The target was the molybdopterin synthase sulfur carrier subunit from Chloroflexota.

Target sequence: MKLNIRLFAAIKARAETSQLSIEISEPATVSDLLDELFRQYPTIQPFVQTVLVAVNQEYVNRSQLINPGDEIALFPPVSGG

Starting minibinder sequence: SKEDYLYFERLNFLIQLAGFMADAGLKVELIFPDGSIKKIDKINFKKYFGDDEEVEAAKKVYKSKSFQQFVIDLAKELGIEVIISQ

Structure prediction before any mutation:
């Protein structure tokens, strides 16, 4: 499935874009998404431990399954660890 | 020590997350293992998010019940109790 990932705040600034595209195989968890995303976009790798993921405007844990058409957003804390 | 550094980093992360909840309109208090209490201050979302749309999206996420539970669970790993109210 192909996903568009909206980036916020420090992640957006580090990536120099507000959105990224990624293609992943189903089934995929949020954890699977993050592994592939940070592998393809190493400039944002420092956020991997602190990034918060929202699916359809709700915070989800990293074991949550992702479906085609889900709206995905990444939020860092201001001073990620 | 490496253990002290990791604990401080996780604690600082917890306080920042609680600050996001406070800025989203929640009252947040942390109760530490020694019984001391810290009231969490707002952290001014606009300084960190670039526009009003981003601020509103962030506020919705950070005040959600799922995010509150995540913060409670993280605090529990540090021996910290979280009191959240509106």
């Amino acid at each position: 499935m192909k996903l568009n990932i909206r980036l916020f705040a420090a992640i957006k600034a580090r990536a120099e874009t507000s959105q990224l595209s990624i293609e992943i195989s189903e089934p995929a968890t949020v954890s699977d998404l993050l592994d592939e995303l940070f592998r393809q976009y190493p400039t944002i790798q420092p956020f991997v431990q602190t990034v918060l993921v929202a699916v359809n405007q709700e915070y989800v844990n990293r074991s949550q399954l992702i479906n085609p058409g889900d709206e995905i957003a990444l939020f860092p804390p201001v001073s990620g660890g | 020590s490496k253990e002290d550094y990791l604990y401080f980093e996780r604690l600082n992360f917890l306080i920042q997350l609680a600050g996001f909840m406070a800025d989203a309109g929640l009252k947040v208090e942390l109760i530490f293992p020694d019984g001391s209490i810290k009231k969490i201050d707002k952290i001014n979302f606009k300084k960190y998010f670039g526009d009003d749309e981003e601020v509103e999206a962030a506020k919705k996420v950070y005040k959600s019940k799922s995010f509150q539970q995540f913060v409670i669970d993280l605090a529990k790993e540090l021996g910290i109790e979280v009191i959240i109210s509106q």

All structures and outcomes were computed predictions, with no laboratory measurement behind them.

## Variant 1

The Q16I/L17I/F49V variant's predicted affinity for the target decreased, and the starting design remained the incumbent. In the binder's first helix, Gln16 had rested against target Ser79, while Leu17 grazed target Leu52 and Pro77. Binder loop residue Phe49 had covered target Phe8, Ala9 and Phe75. Valine may have been too short for that hydrophobic patch, but the variant could not be placed reliably.

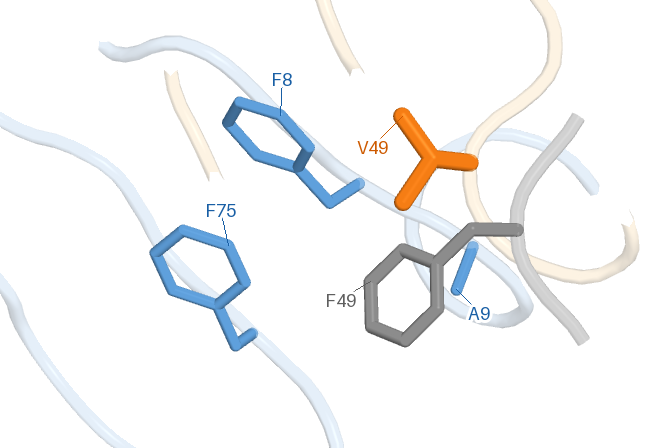
F49V beside target Phe8, Ala9 and Phe75, with the old side chain gray, the new one orange and target residues blue. Here and below, any dashes link polar atoms that lie close in one sampled model; some don't hold up in repeat predictions, and the text doesn't count them.

## Variant 2

Relative to the incumbent, F20L with F49Y strengthened the predicted association, and both were carried forward. In helix 1, binder Leu20 kept target Val78 but released Pro77, while binder Tyr49 kept target Phe8 and Ala9 but released Phe75. Elsewhere, binder Ser66 gained a hydrogen bond to target Glu58, and binder Tyr62 loosened from target Leu52. These mixed changes did not clearly explain the gain.

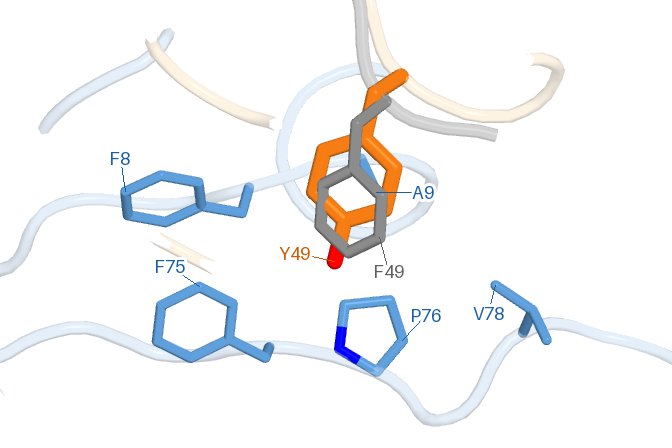
F49Y with target Phe8, Ala9, Phe75, Pro76 and Val78.

## Variant 3

The modelled consequence of Q16L, Y49I and E54Q for complex formation was a loss. Binder Leu16 added contact with target Pro77, but binder Ile49 largely withdrew from the patch that tyrosine had covered. In helix 2, binder Gln54 exchanged a salt bridge with target Lys12 for hydrogen bonds to that lysine and the target Leu7 backbone. Losing the ring, the charge or both was the likely cost.

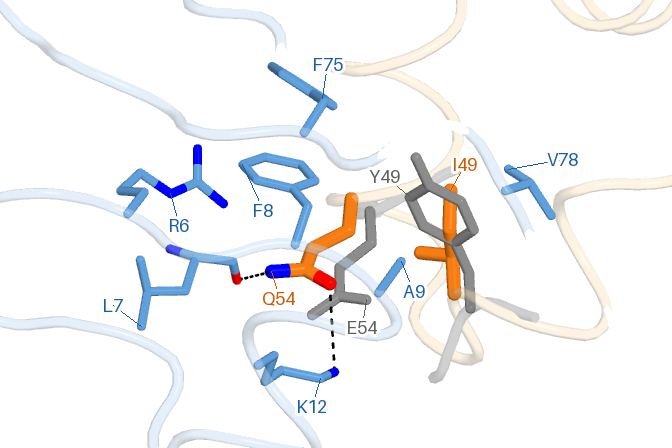
E54Q and Y49I near target Leu7, Phe8, Ala9 and Lys12.

## Variant 4

Here Q16L, Y48M and K60Q were examined, and predicted binding was diminished. In the binder's loop, Met48 still met target Val78 but lacked tyrosine's hydrogen bond to the target Ser79 backbone, one possible cause. Binder Leu16 again reached target Pro77, while position 60 in binder helix 2 only brushed target Gln57 with either side chain.

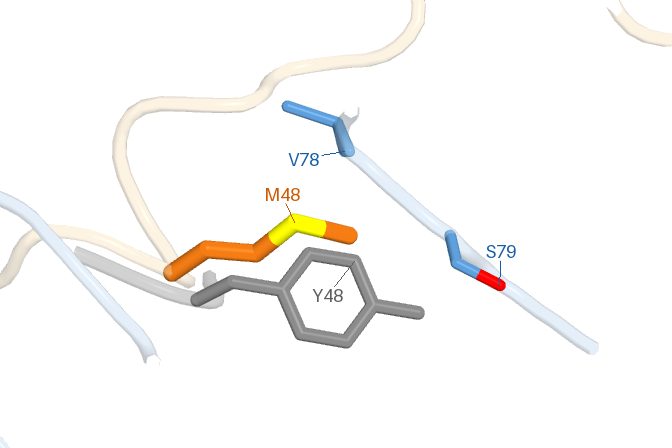
Y48M beside target Val78 and Ser79.

## Variant 5

In silico, the S66H variant's affinity declined sharply relative to the incumbent. Binder Ser66, in helix 3, had lain against target Tyr59, hydrogen bonding to its backbone and to target Glu58. No dependable complex emerged with histidine, whose ring was probably too bulky for so close an approach.

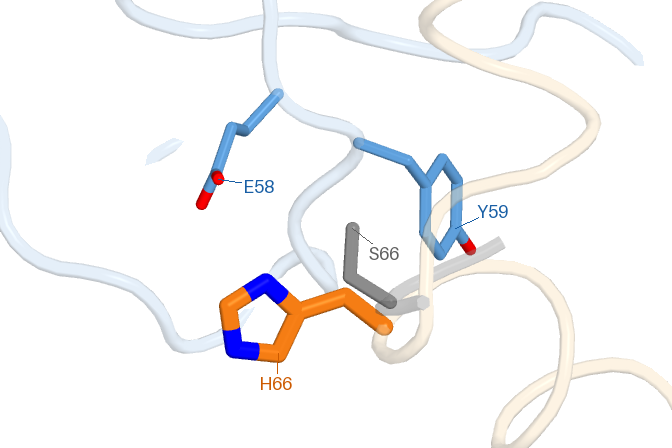
S66H beside target Glu58 and Tyr59.

## Variant 6

The E53I/A58F/F70M variant's computed affinity decreased greatly. In binder helix 2, Glu53 had formed a salt bridge with target Arg6, and Ala58 had abutted target Phe75. In helix 3, binder Phe70 had leaned on target Tyr59. Lost charge, added bulk or a missing ring could each have mattered, and the variant's placement was too uncertain to distinguish them.

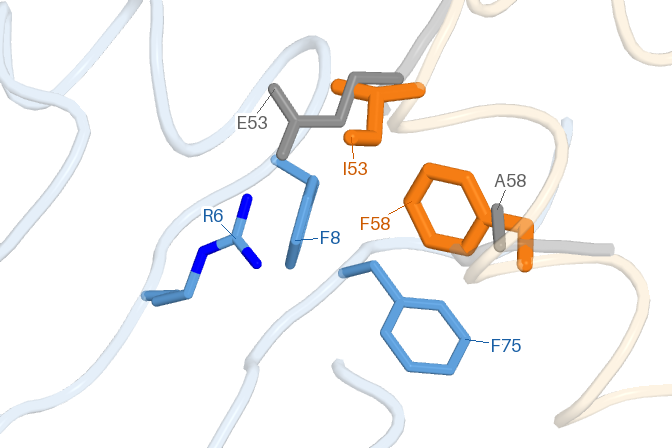
A58F and E53I with target Arg6, Phe8 and Phe75.

## Variant 7

Relative to the incumbent, A58Y weakened the modelled association. Binder Tyr58 reached target Phe8 and Ala9 as well as alanine's partner, Phe75, but binder Tyr49 lost its hold on target Phe8. The two rings apparently competed for one surface, so the new contacts came at a neighbour's expense.

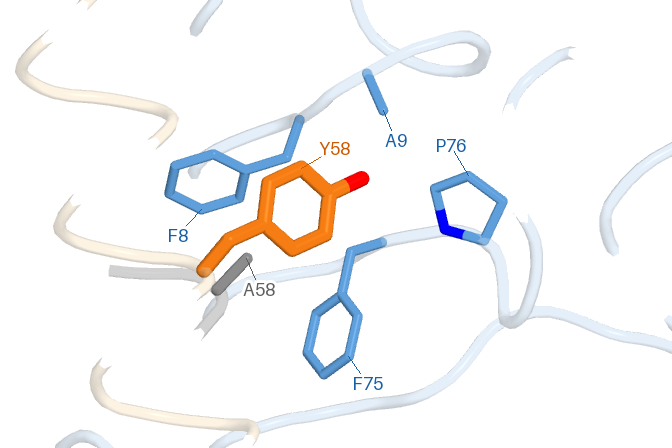
A58Y with target Phe8, Ala9, Phe75 and Pro76.

## Variant 8

For F13V, Q16L and F70V together, the predicted effect on complex formation was a large loss. Binder Phe13, in helix 1, had contacted target Pro77, while binder Gln16 and Phe70 had met target Val78 and Tyr59, respectively. Shrinking both rings to valine plausibly removed packing at separate sites, although no trustworthy arrangement was available to confirm this.

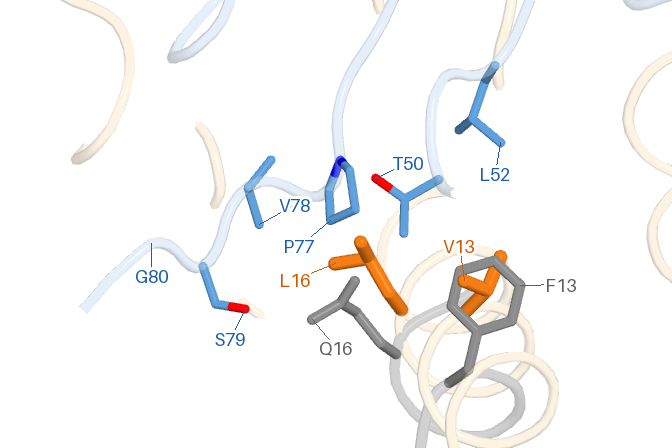
Q16L and F13V near target Thr50, Leu52, Pro77 and Val78.

## Variant 9

Here Y62F was examined; it enhanced predicted binding and was retained. In helix 2, binder Tyr62 had only skimmed target Leu52, Phe75 and Pro76, whereas phenylalanine settled against Leu52 and Phe75. Binder Tyr49 also regained target Phe75. Removing the hydroxyl, which is costly to bury without a partner, probably let the ring sit closer to this nonpolar surface.

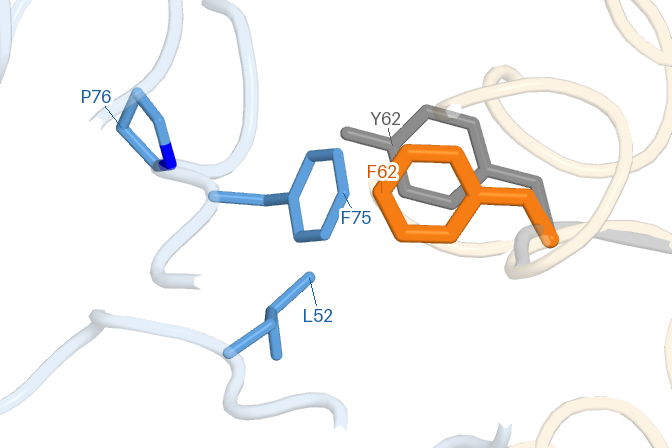
Y62F beside target Leu52, Phe75 and Pro76.

## Variant 10

The Y48K variant's computed affinity declined relative to the incumbent. Binder Lys48 preserved contact with target Val78 but lost the hydrogen bond to the target Ser79 backbone, as methionine had. This isolated replacement suggested that a flexible, charged chain was a poor substitute for tyrosine's rigid ring and hydroxyl.

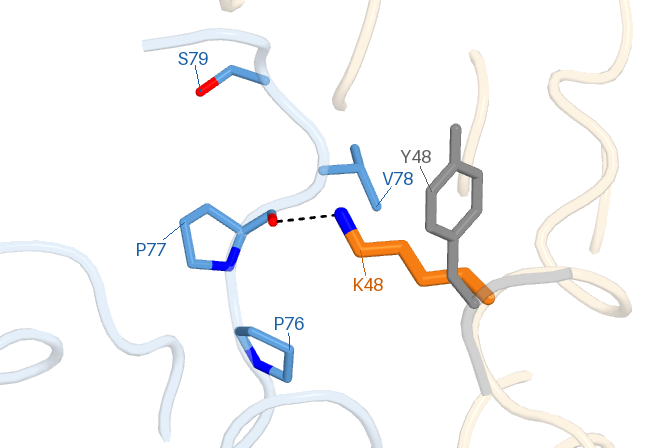
Y48K with target Pro76, Pro77, Val78 and Ser79.

## Variant 11

The G19R variant's predicted affinity was essentially maintained, and the replacement was not adopted. Binder Gly19, in helix 1, had made no persistent contact, and arginine merely grazed the target's terminal Gly80 and Gly81, presumably too lightly to matter.

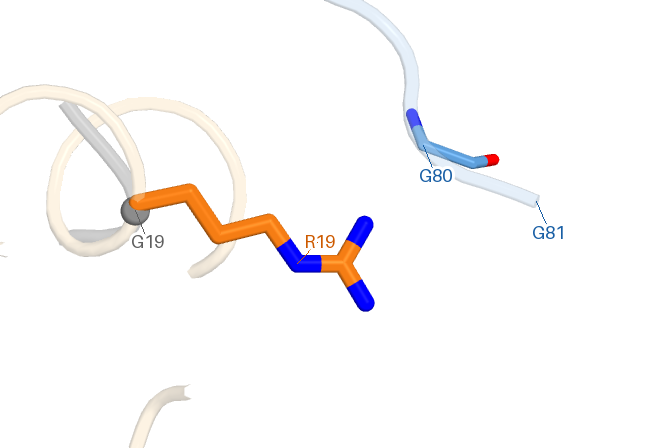
G19R near target Gly80 and Gly81.

## Variant 12

Compared with the incumbent, F13I with A58S weakened the predicted association. Binder Phe13 had engaged target Thr50 and Pro77, whereas isoleucine held neither. Binder Ser58 kept alanine's contact with target Phe75. The missing ring was the more visible explanation, although a hydroxyl beside a nonpolar surface could also have contributed.

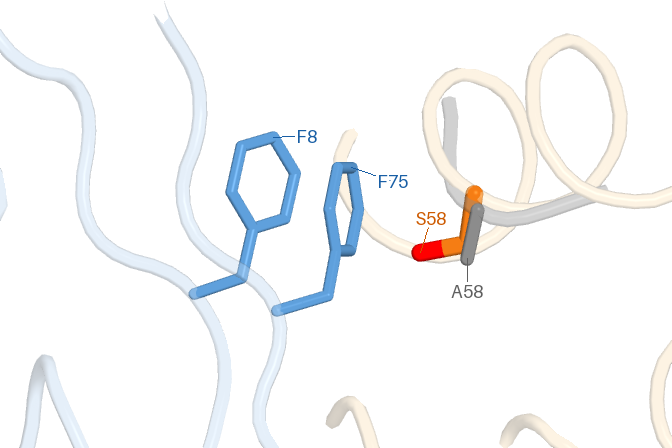
A58S beside target Phe8 and Phe75.

## Variant 13

The computed consequence of G19R, D23L and A57I for complex formation was a gain, and all three entered the incumbent. In helix 2, binder Ile57 lay against target Phe8 as alanine had, perhaps offering it more hydrophobic surface. In binder helix 1, Arg19 brushed target Ser79 through Gly81, position 23 still lacked a lasting contact, and Gln16 gained target Pro77. Although G19R alone had been neutral, no single replacement could be credited.

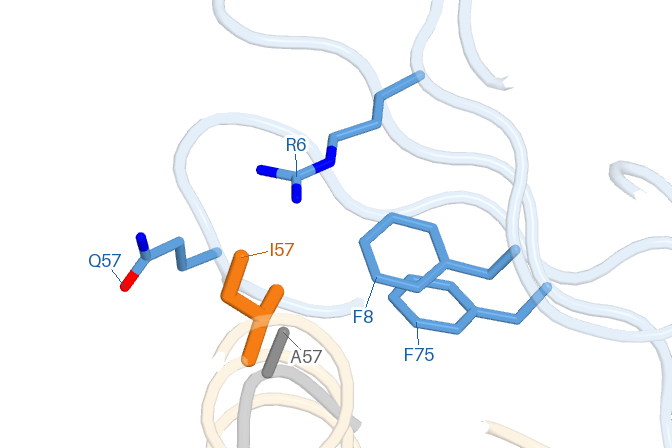
A57I with target Arg6, Phe8, Gln57 and Phe75.

## Variant 14

Here E54A and I57E were examined, and modelled binding was greatly diminished. Both binder positions still touched target Phe8, but the salt bridge from position 54 to target Lys12 disappeared, and binder Lys60 lost its hydrogen bond and packing with target Gln57. A new bridge from binder Glu57 to target Arg6 did not compensate, possibly because it put a charge against the Phe8 ring.

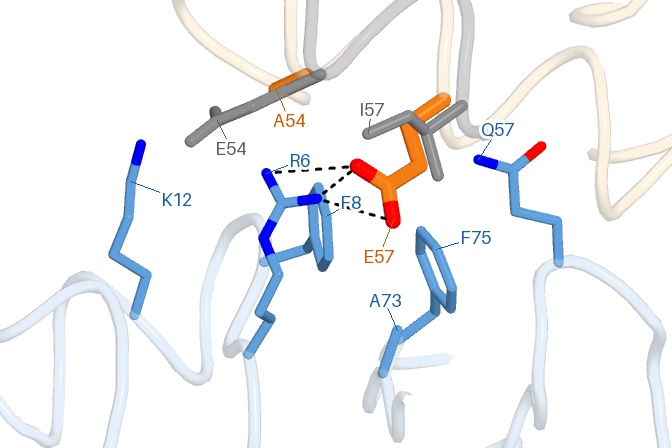
I57E and E54A near target Arg6, Phe8, Lys12 and Gln57.

## Variant 15

In silico, the D4A/Q16G/M21A variant's affinity improved over the incumbent, and these helix 1 replacements were kept. Binder positions 4 and 21 had no stable target contact before or after. Binder Gly16 gave up glutamine's packing against target Pro77 and Val78, while binder Asn12 gained hydrogen bonds to the backbone of target Gly80 and Gly81. Binder Ala58 and Phe67 lost target Phe75 and Leu52, respectively. Removing the glutamine side chain may have let the target's tail approach the helix, but Q16G was not tested alone.

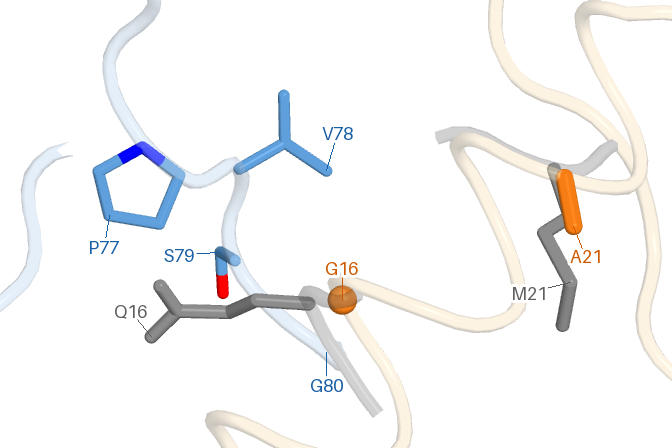
Q16G and M21A with target Pro77, Val78, Ser79 and Gly80.

## Variant 16

The F67M variant's expected affinity decreased markedly. Position 67, in binder helix 3, contacted target Tyr59 with either side chain, so the contacts did not explain the loss. A rigid ring may have supported the local packing better than flexible methionine.

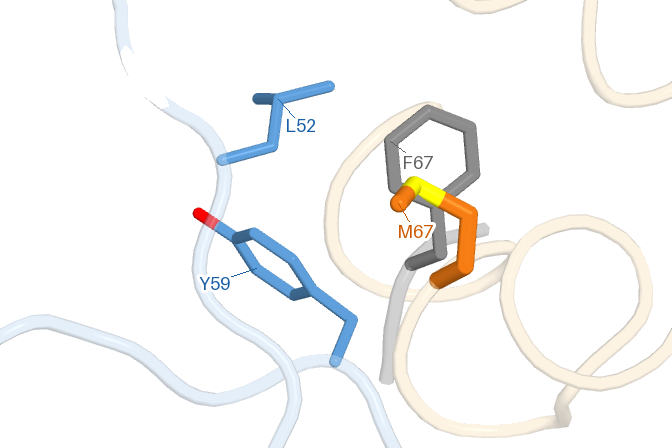
F67M beside target Leu52 and Tyr59.

## Variant 17

Relative to the incumbent, Y48H, V61E and S66R severely weakened the predicted association, leaving no credible binding geometry. Binder Val61, in helix 2, had nestled among target Ala54, Gln57, Tyr59 and Phe75, where a carboxylate would probably be poorly solvated. Arginine may also have crowded the site where binder Ser66 bonded to the target Tyr59 backbone, and histidine may have disturbed binder Tyr48's former contact with target Val78.

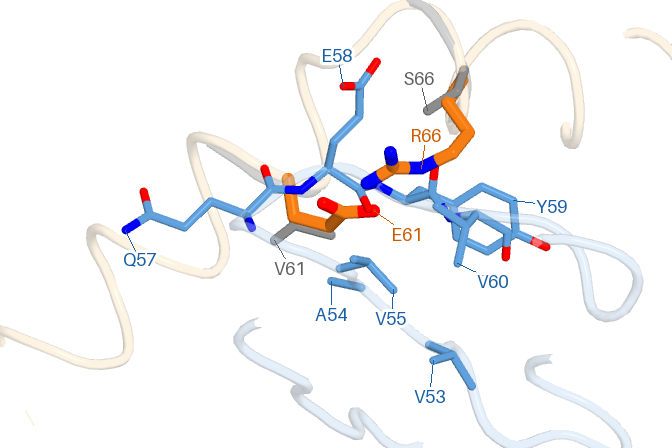
V61E and S66R, with the variant superimposed on the earlier design's pose, near target Ala54, Gln57, Glu58 and Tyr59.

## Variant 18

For R19Q, E54R and F62Y, the modelled effect on complex formation was a large loss. Binder Arg54 hydrogen bonded to the backbone of target Leu7 and Ser18 but brought a like charge near target Lys12, which now paired with binder Asp52. Binder Tyr62 lost target Leu52, and binder Gln19 lacked arginine's bond to the target Ser79 backbone. Binder Asn12 also lost some of its bonds to the tail. Repulsion and poorer packing probably both contributed.

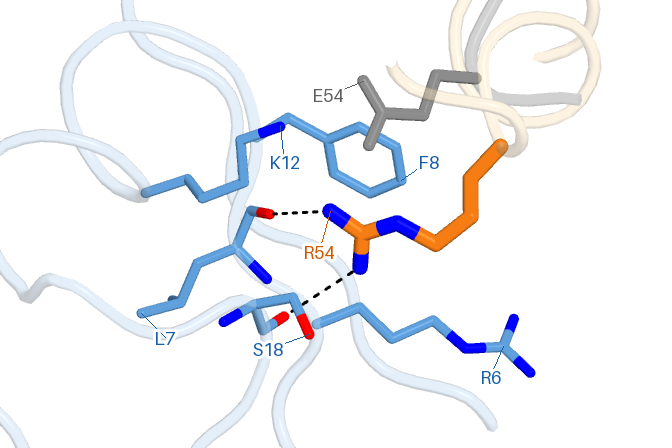
E54R with target Arg6, Leu7, Phe8, Lys12 and Ser18.

## Variant 19

Here F70I was examined, and predicted binding was strongly diminished. Binder Ile70 still contacted target Tyr59, and small shifts elsewhere, such as binder Arg19 moving from target Gly80 to Val78, did not account for the result. Branched isoleucine may have matched the tyrosine ring less well than flat phenylalanine.

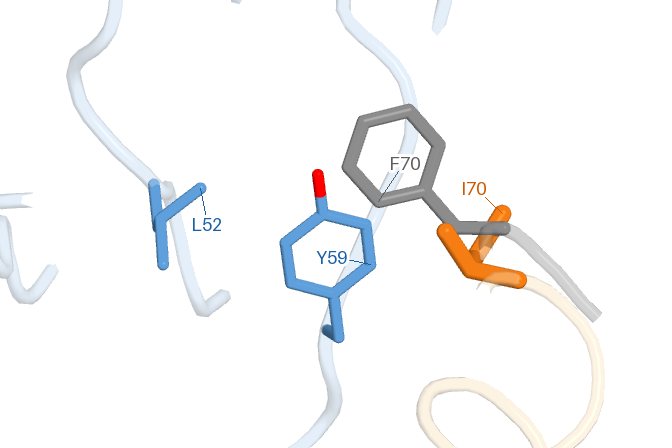
F70I beside target Leu52 and Tyr59.

## Resulting design and target preferences

Variant 15 was the best overall, with a confidently modelled interface and far better predicted binding than the start. It carried D4A, Q16G, G19R, F20L, M21A, D23L, F49Y, A57I and Y62F.

Final sequence: SKEAYLYFERLNFLIGLARLAALAGLKVELIFPDGSIKKIDKINFKKYYGDDEEVEIAKKVFKSKSFQQFVIDLAKELGIEVIISQ

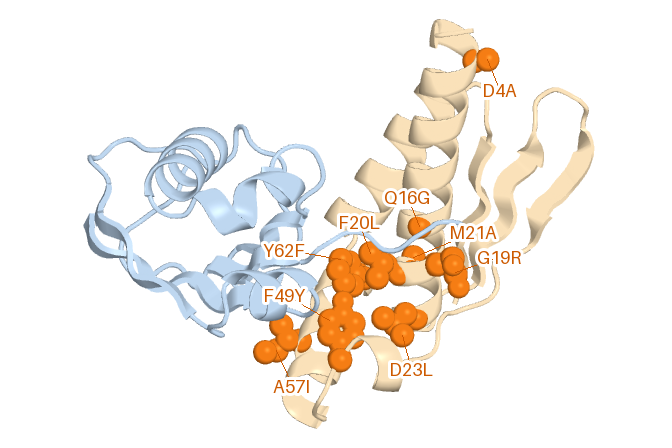
The whole final complex, with the target pale blue, the binder pale orange and side chains differing from the start as orange spheres.

The predictions favored a hydrophobic binder face over target Phe8, Leu52, Tyr59 and Phe75. On the binder, this meant an aromatic ring at 49, aliphatic side chains at 57 and 61, and phenylalanine at 62, 67 and 70, with small residues at 58 (alanine) and 66 (serine). At the edge, the best design kept binder Glu53 and Glu54 opposite target Arg6 and Lys12, and binder Lys60 beside target Gln57.

Along the target's tail, from Pro77 to Gly81, the favored binder offered Phe13, Leu20 and Tyr48 for packing, Asn12 and Arg19 for hydrogen bonds to the backbone, and Gly16, apparently for room. Single replacements supported the preferences at binder positions 48, 58, 62, 66, 67 and 70; the others rested on combined replacements or contacts alone. The predictions disfavored bulk at 58 or 66, a hydroxyl on the ring at 62, negative charge at 57 or 61, loss of the acid at 54, and nonaromatic side chains at 13, 48, 49, 67 or 70.